Side chains at the interface of a minibinder and a metal/formaldehyde-sensitive transcriptional repressor

A lysine stood out at this site on the metal/formaldehyde-sensitive transcriptional repressor, placing a positive charge among the leucines, valines and isoleucines of a helical face. A second lysine interrupted a similar hydrophobic stretch farther along the chain.

Target sequence: MSHIGQDKKILNRVKRLKGQINSIEHAVEQPDISCIEILQQVAAIKGAINGLMSELMEQHLHHHVLKDAQVDQNELDEFLKVLKRYG

Starting binder, 65 residues: NPNLSPSDRVILRIAVIILTDAIEIVEKLIEEASKMKDSKFRDILVEFLEEIKRPVEKAKRRLEQ

Here is the predicted structure of the unmutated complex.
């Protein structure tokens, strides 16, 4: 699927996301919940999950499309930039 | 928390909606990761994604109370 450096990058993103989730699990247990702070943390978690999805899709597309289709690398890079922006 | 203001309740409803969206995205990630041919990386990634999904679901349930 991907190179060892790219796999480590994804796993590091997952590890950081787990830290964010541990923080919100703690925050929702507090008696004096800051509702705005909860919303901010939840929005950040969703953004991080979206970023992970875009990265995974980029790596999947790059691996399978380049190997099978012999696509122009510049055109593929431009397409991947669009996917990351809207991903 | 039973003494939340009306604006706090709206904020928490929005947070629950966002967590619901996040759970759906993680489910899609698990689905796509499960299609990978590299079984070692696939199994590691799927395991980590499940470990993310469970506490996000738990946080959502707490906010719905």
């Amino acid at each position: 699927m991907s190179h060892i450096g790219q796999d480590k990058k994804i796993l590091n993103r997952v590890k950081r996301l787990k830290g964010q989730i541990n923080s919100i699990e703690h925050a929702v247990e507090q008696p004096d919940i800051s509702c705005i702070e909860i919303l901010q943390q939840v929005a950040a978690i969703k953004g991080a999950i979206n970023g992970l999805m875009s990265e995974l899709m980029e790596q999947h597309l790059h691996h399978h499309v380049l190997k099978d289709a012999q696509v122009d690398q510049n055109e593929l890079d431009e397409f991947l930039k669009v996917l990351k922006r809207y991903g | 928390n039973p003494n939340l203001s009306p604006s706090d309740r709206v904020i928490l409803r929005i947070a629950v909606i966002i967590l619901t969206d996040a759970i759906e995205i993680v489910e899609k990630l698990i689905e796509e990761a499960s299609k990978m041919k590299d079984s070692k990386f696939r199994d590691i990634l799927v395991e980590f994604l499940e470990e993310i999904k469970r506490p996000v679901e738990k946080a959502k349930r707490r906010l719905e109370q």

The structures and outcomes described here were all computed, and binding was never measured.

The starting binder laid two helices against the target. The first ran from target Cys35 and Leu39 past Lys46, which formed a salt bridge with binder Asp21, to Met53 and Met57. The second followed target Leu11, Val14, Ile21 and Val28, passing Lys18, which paired with binder Glu51. Each variant was made from the best design so far, called the parent, and compared with it.

1. L12F+D21E was a predicted regression from the parent. Binder Leu12 had rested against target Cys35 and Ile38, while Asp21 paired with target Lys46. Phenylalanine added a broad ring, and glutamate kept the charge but moved it one carbon farther out. Either could have disturbed the fit, but the variant could not be placed reliably, so its contacts were unknown.

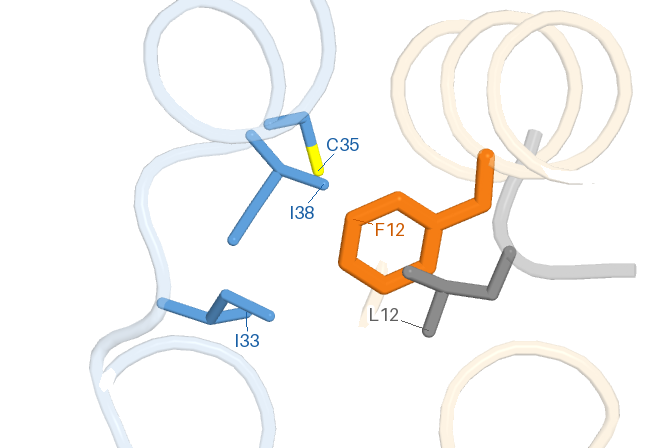
L12F beside target Ile33, Cys35 and Ile38, with the old side chain in gray, the new one in orange and target residues in blue. Throughout, dashed lines are the polar contacts of just the one model drawn; the text counts only contacts that most of the models share.

2. With D8N+I14M introduced, the computed verdict for binding was impairment. Early in the binder's first helix, Asp8 had touched target Cys35 and Ile14 had met target Leu39. One substitution removed a charge, and the other exchanged a branched side chain for a more flexible one. No dependable model of the complex emerged to show which mattered.

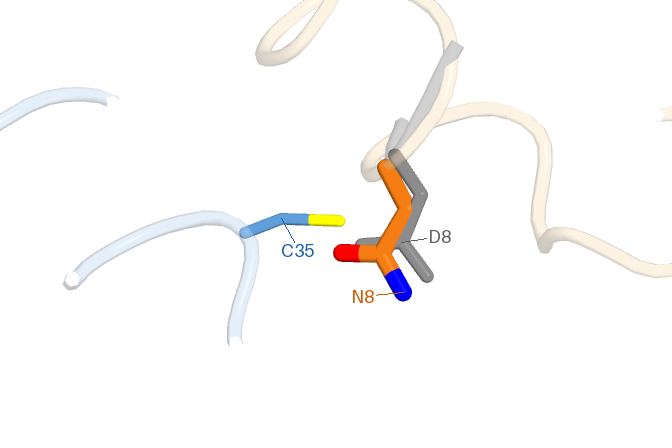
D8N beside target Cys35.

3. Taken together, L12A+L63Q appeared to disfavor predicted binding strongly. The two binder leucines, one from each helix, had converged on target Ile38, with Leu12 also reaching target Cys35 and Leu63 target Val28. Shortening one and making the other polar probably stripped hydrophobic cover from this end of the site, although the variant's placement was uncertain.

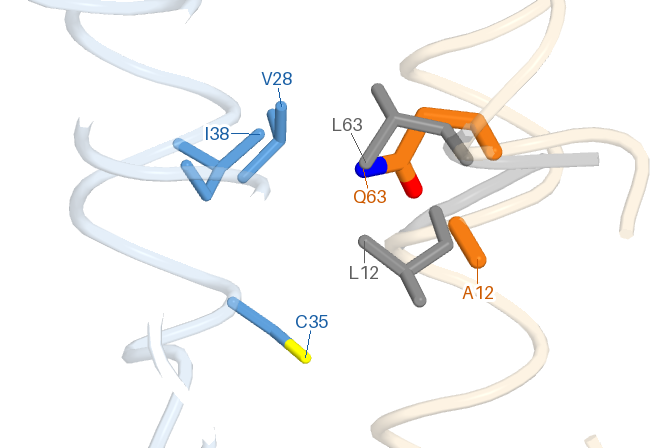
L63Q and L12A overlaid on the parent's pose, with target Val28, Cys35 and Ile38.

4. Under A22L+L63V, the modelled interface became weaker. Binder Ala22 had sat against target Lys46, where leucine would need more room. Valine at binder position 63 stayed hydrophobic but had less reach toward target Val28 and Ile38. Crowding at one spot and a gap at the other were both plausible, with no trustworthy arrangement to confirm either.

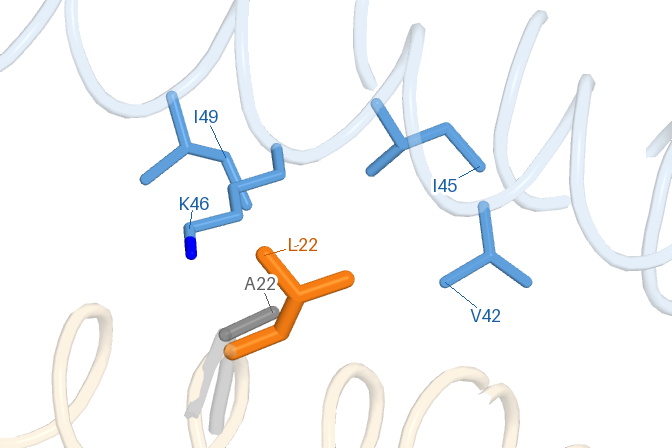
A22L among target Val42, Ile45, Lys46 and Ile49.

5. The F41Y+F48I change hurt predicted binding. On the binder's second helix, Phe41 had contacted target Asp7 and Ile10, and Phe48 had covered target Leu11 and Val14. The first ring gained a hydroxyl and the second gave way to a branched aliphatic group. The new contacts could not be established, and the starting design remained the parent.

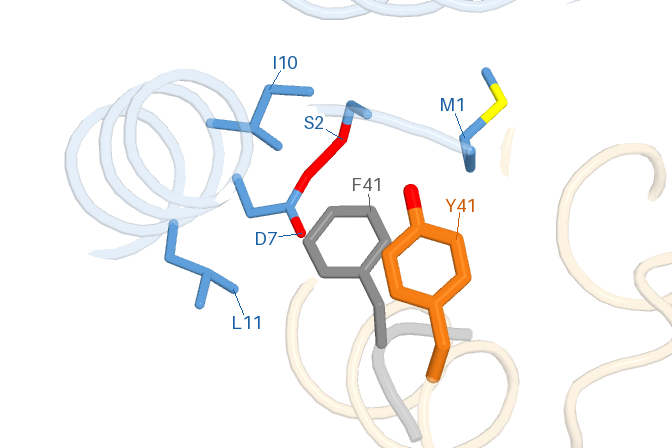
F41Y overlaid on the parent's pose, near target Asp7, Ile10 and Leu11.

6. F48S+V56L was a large predicted improvement and became the parent. Binder Ser48 only grazed target Val14 and Lys18, giving up the ring's packing against target Leu11 and Val14, while binder Leu56 met target Ile21 as valine had. Binder Leu45 also switched from target Leu56 to Ile10. These contacts did not readily explain the gain. Losing the ring may have let the helix settle, and leucine generally favors a helix more than valine does, but neither substitution was tested alone.

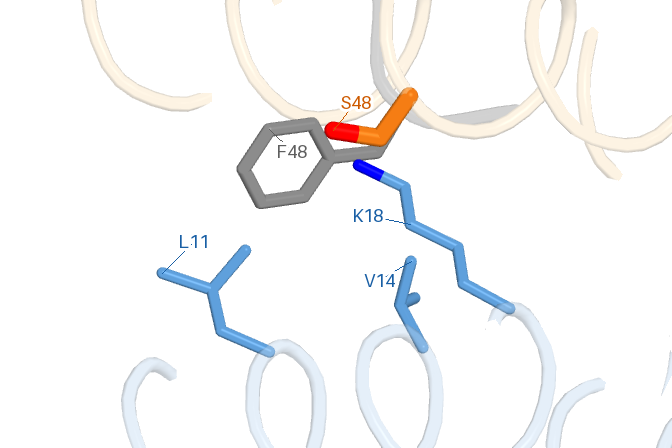
F48S beside target Leu11, Val14 and Lys18.

7. With I25L+E32Y introduced, the computed verdict was essentially no change. Binder Leu25 kept isoleucine's contacts with target Lys46 and Ile49. Binder Tyr32 spread across target Met53, Met57 and His60, where glutamate had reached only Met57, but binder Leu29 lost touch with target Leu56. Gain and loss may have cancelled, and the pair was not kept.

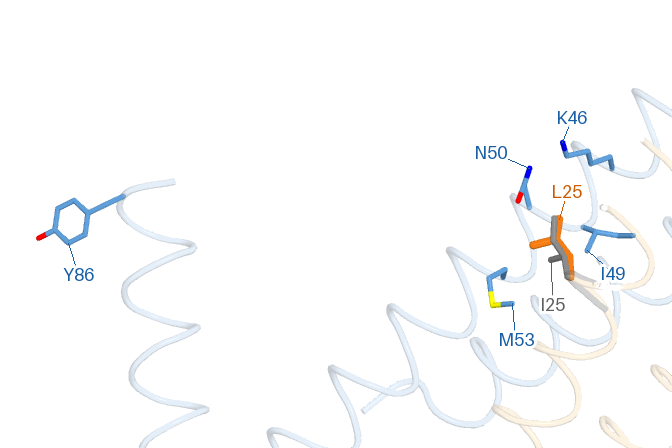
I25L among target Lys46, Ile49, Asn50, Met53 and Tyr86.

8. As a set, E32L+F41E+E51L+L56D appeared to disfavor predicted binding heavily. Binder Glu51 had supplied a salt bridge to target Lys18, which leucine could not make. Carboxylates also replaced binder Phe41, next to target Asp7, Ile10 and Leu11, and binder Leu56, next to target Ile21. Repulsion and the cost of burying charge were likely contributors, though the complex was too uncertain to inspect.

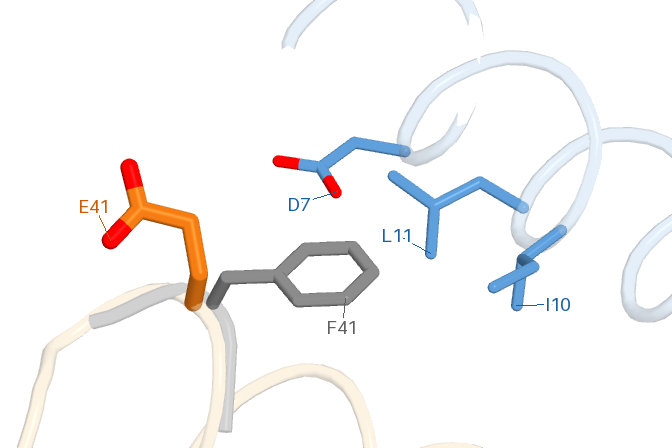
F41E overlaid on the parent's pose, with target Asp7, Ile10 and Leu11.

9. Under N1M+A22L+I25N+F41L, the interface was predicted to become much weaker. Binder Asn1 had made no consistent contact, and Phe41 had lain against target Asp7, Ile10 and Leu11. The other substitutions fell around target Lys46 and Ile49, adding bulk at binder position 22 and a polar amide in place of Ile25. I suspected damage to that central patch, but had no reliable structure to check.

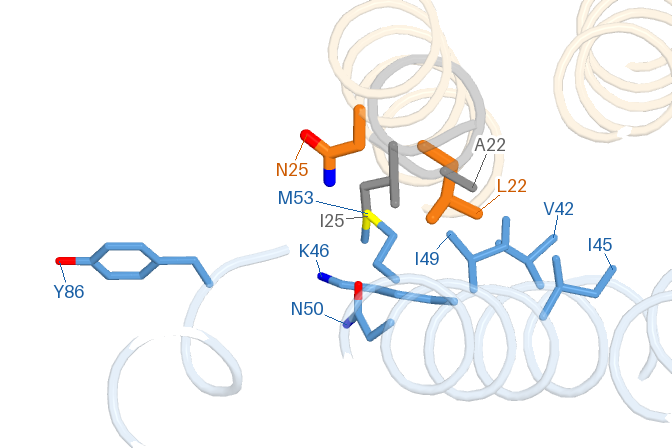
I25N and A22L near target Val42, Ile45, Lys46, Ile49 and Met53.

10. The E32Y+F41L+I52D+R62V change helped predicted binding, and all four substitutions were carried forward. Binder Tyr32 lay across target Leu56, Met57 and His60, a wider footprint than glutamate's. Binder Leu41 retained only target Leu11, and Val62 kept target Val28 while giving up arginine's salt bridge to target Glu29. Binder Asp52 lost isoleucine's contact with target Leu17, stayed against Ile21 and formed a salt bridge with Lys18. That lysine also gained a backbone hydrogen bond with binder Ser48. Its charge may have made aspartate tolerable in these hydrophobic surroundings, but the improvement belonged to the whole set.

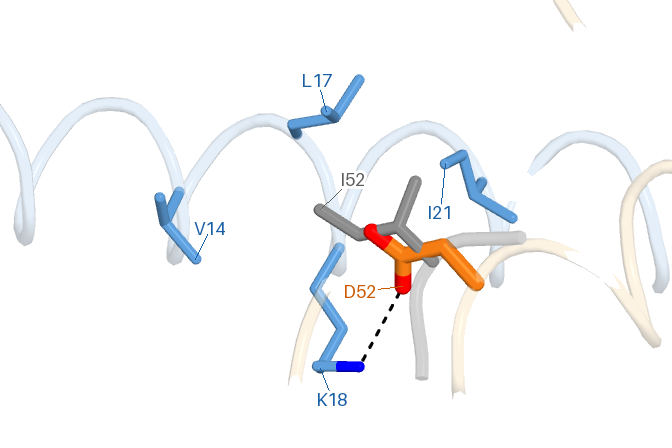
I52D among target Val14, Leu17, Lys18 and Ile21.

11. L12D+K58Y was a large predicted regression. In the parent, binder Leu12 touched target Cys35, and binder Lys58 formed salt bridges with target Glu25 and Glu29. Neither replacement held a consistent contact, and the binder adopted a different pose. Removing a hydrophobic contact and a complementary charge together may have unseated this end of the interface.

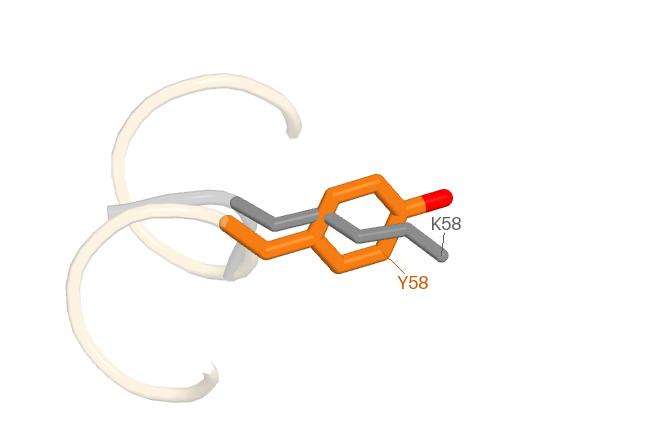
K58Y with the parent overlaid on the variant's pose and no target residue near enough to draw.

12. With D52I+P55R introduced, the computed verdict was improvement, and this variant became the parent. The restored binder Ile52 again met target Leu17, Lys18 and Ile21, while binder Ser48 hydrogen-bonded to that lysine. Binder Arg55 kept proline's contacts with target Ile21 and Glu25, and added a salt bridge to Glu25 and a hydrogen bond to target Asn22. Removing a proline may also have steadied the helix. Both substitutions made chemical sense, though their shares could not be separated.

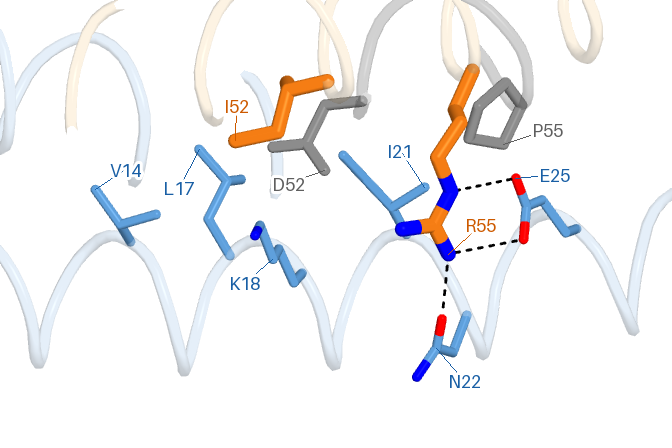
D52I and P55R along target Val14, Leu17, Lys18, Ile21, Asn22 and Glu25.

13. Taken together, D8W+I52D appeared to disfavor predicted binding severely. A bulky indole replaced binder Asp8 beside target Cys35, and binder position 52 lost its hydrophobic match to target Leu17 and Ile21. No credible bound arrangement was found. Since Asp52 had been accommodated in an earlier parent, the aspartate could not simply be blamed for the whole loss.

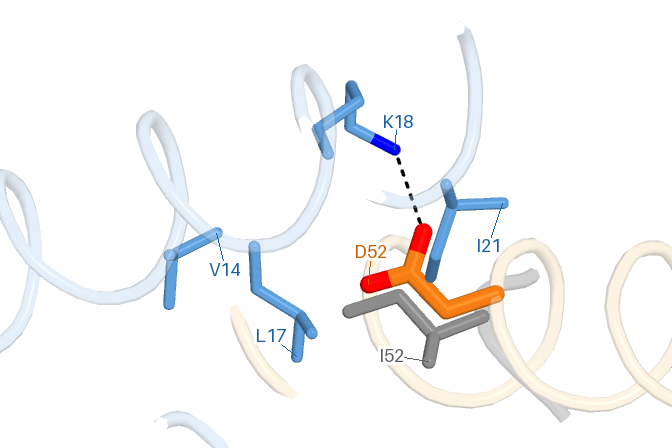
I52D facing target Val14, Leu17, Lys18 and Ile21.

14. Under I18W+L49E, the modelled interface became far weaker. Binder Ile18 had fitted against target Val42 and Lys46, where tryptophan may have been too large. Binder Leu49 had only brushed target Leu52, so any harm from glutamate might have involved the binder's own helix packing. The variant's position was too doubtful to test either idea.

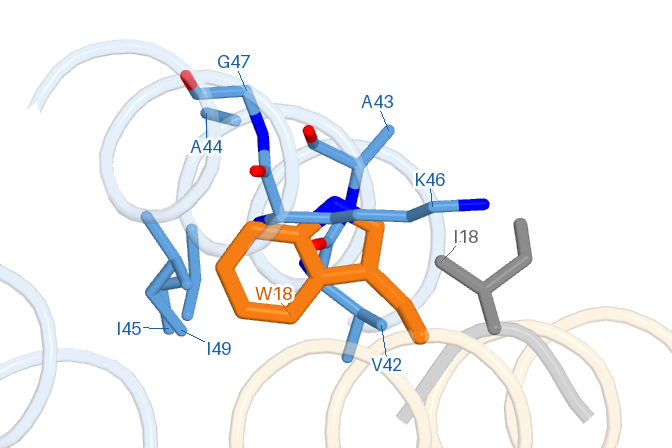
I18W overlaid on the parent's pose, near target Val42, Ala43, Ile45 and Lys46.

15. The L29F+L63F change hurt predicted binding badly. Binder Phe29 still met target Leu52, Met53 and Leu56, and binder Phe63 kept target Val28 and Ile38 while adding Ile24. Elsewhere, binder Leu45 lost target Ile10. The contacts hardly accounted for so large a drop; perhaps the rigid rings reached the same neighbors with a poorer fit than the leucines.

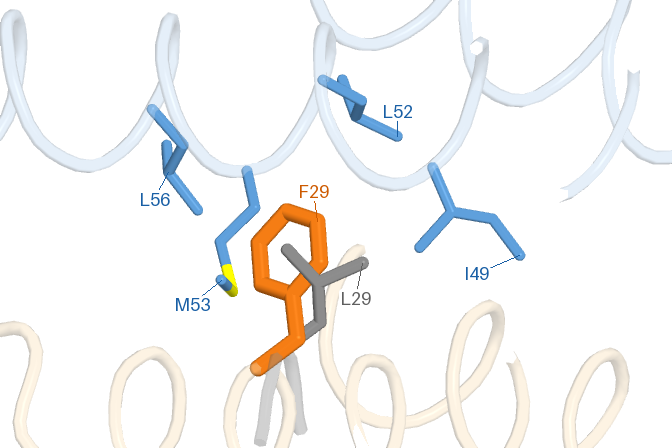
L29F among target Ile49, Leu52, Met53 and Leu56.

16. D21Q+V26I+L41N+S48W was a predicted regression. Binder Gln21 made a hydrogen bond to target Lys46 in place of the salt bridge, and Ile26 kept valine's contact with target Ile49. Binder Asn41 left target Asp7 and Leu11 and only skimmed Ser2 and Gly5. Binder Trp48 covered target Leu11 and Val14, as phenylalanine once had, but lost serine's hydrogen bond to target Lys18. Poorer polar pairing at both lysines, with the packing lost at position 41, may have outweighed the added surface.

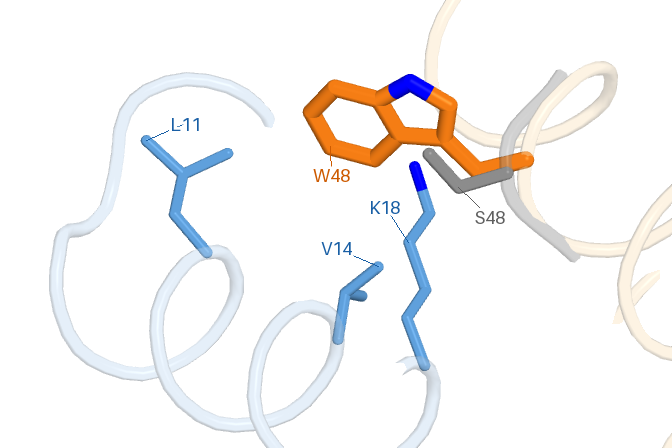
S48W beside target Leu11, Val14 and Lys18.

17. With A22L+I52T introduced, the computed verdict was severe impairment. Binder Leu22 reached target Ile45 and Ile49 as well as Lys46, but binder Asp21 and Ile25 both lost that lysine, salt bridge included. Binder Thr52 retained target Ile21 and let go of Leu17 and Lys18. The leucine seemed to gain contacts at its neighbors' expense, which fitted the decline of every variant carrying A22L, although it never appeared alone.

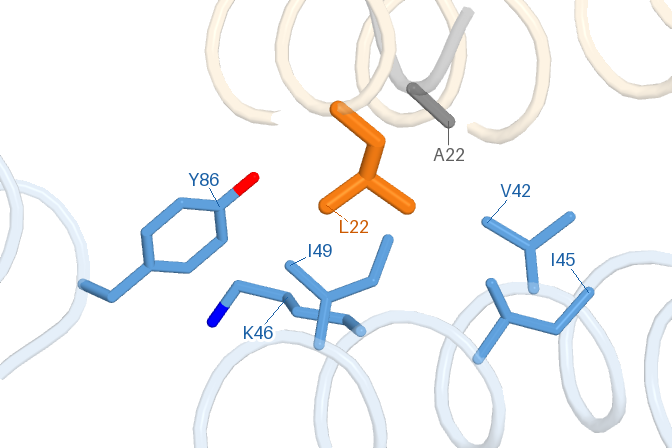
A22L among target Val42, Ile45, Lys46, Ile49 and Tyr86.

18. As a pair, L12R+R55I appeared to disfavor predicted binding. Binder Arg12 still touched target Cys35 but brought a charge to a largely hydrophobic patch. Binder Ile55 stayed against target Ile21 and Glu25, without arginine's salt bridge or its hydrogen bond to target Asn22. New polar links from binder Lys58 to target Glu25 and binder Tyr32 to target His60 apparently did not compensate, and the parent was retained.

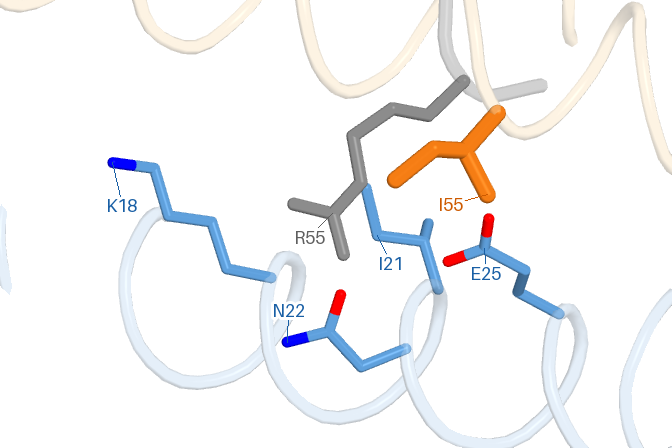
R55I beside target Lys18, Ile21, Asn22 and Glu25.

The best design overall was variant 12, which differed from the start by E32Y+F41L+F48S+P55R+V56L+R62V and was predicted to bind far better, with a confidently modelled interface.

Final sequence: NPNLSPSDRVILRIAVIILTDAIEIVEKLIEYASKMKDSKLRDILVESLEEIKRRLEKAKRVLEQ

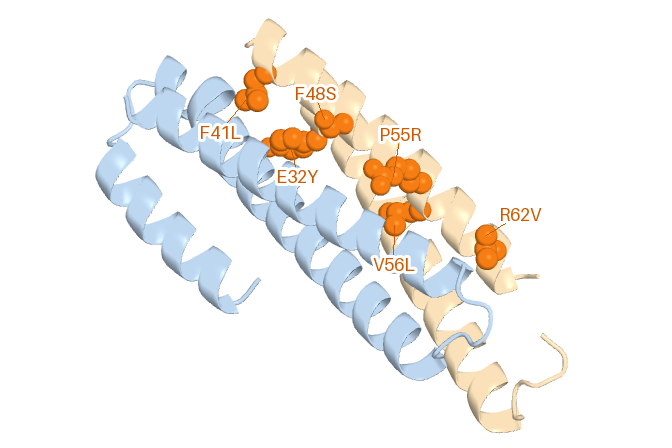
The whole final complex, with the target in pale blue, the binder in pale orange and side chains that differ from the start as orange spheres.

The predictions favored a mostly aliphatic binding face with polar partners for the target's charges, although every preference was inferred from combined substitutions. On the binder's first helix, Ile11, Leu12, Ile14, Ile18 and Leu19 covered the target from Cys35 to Val42, while Ile25, Val26 and Leu29 covered target Ile49 to Leu56. Target Lys46 was best served by binder Asp21 with a small Ala22 beside it. Binder Tyr32 found room by target Met57 and His60, without proof of a benefit of its own.

On the binder's second helix, the favored arrangement put a small polar Ser48 and an acidic Glu51 at target Lys18, hydrophobic Ile52 and Leu56 at target Ile21, Arg55 at target Asn22 and Glu25, and Leu63 at target Val28 and Ile38. The predictions argued against combinations that replaced binder Leu12 or Leu63, enlarged binder positions 18, 22 or 29, or removed Asp21 or Glu51, the acids paired with the two target lysines. Larger side chains that touched more of the target often came with weaker predicted binding, so the models favored a close fit that left neighboring contacts intact.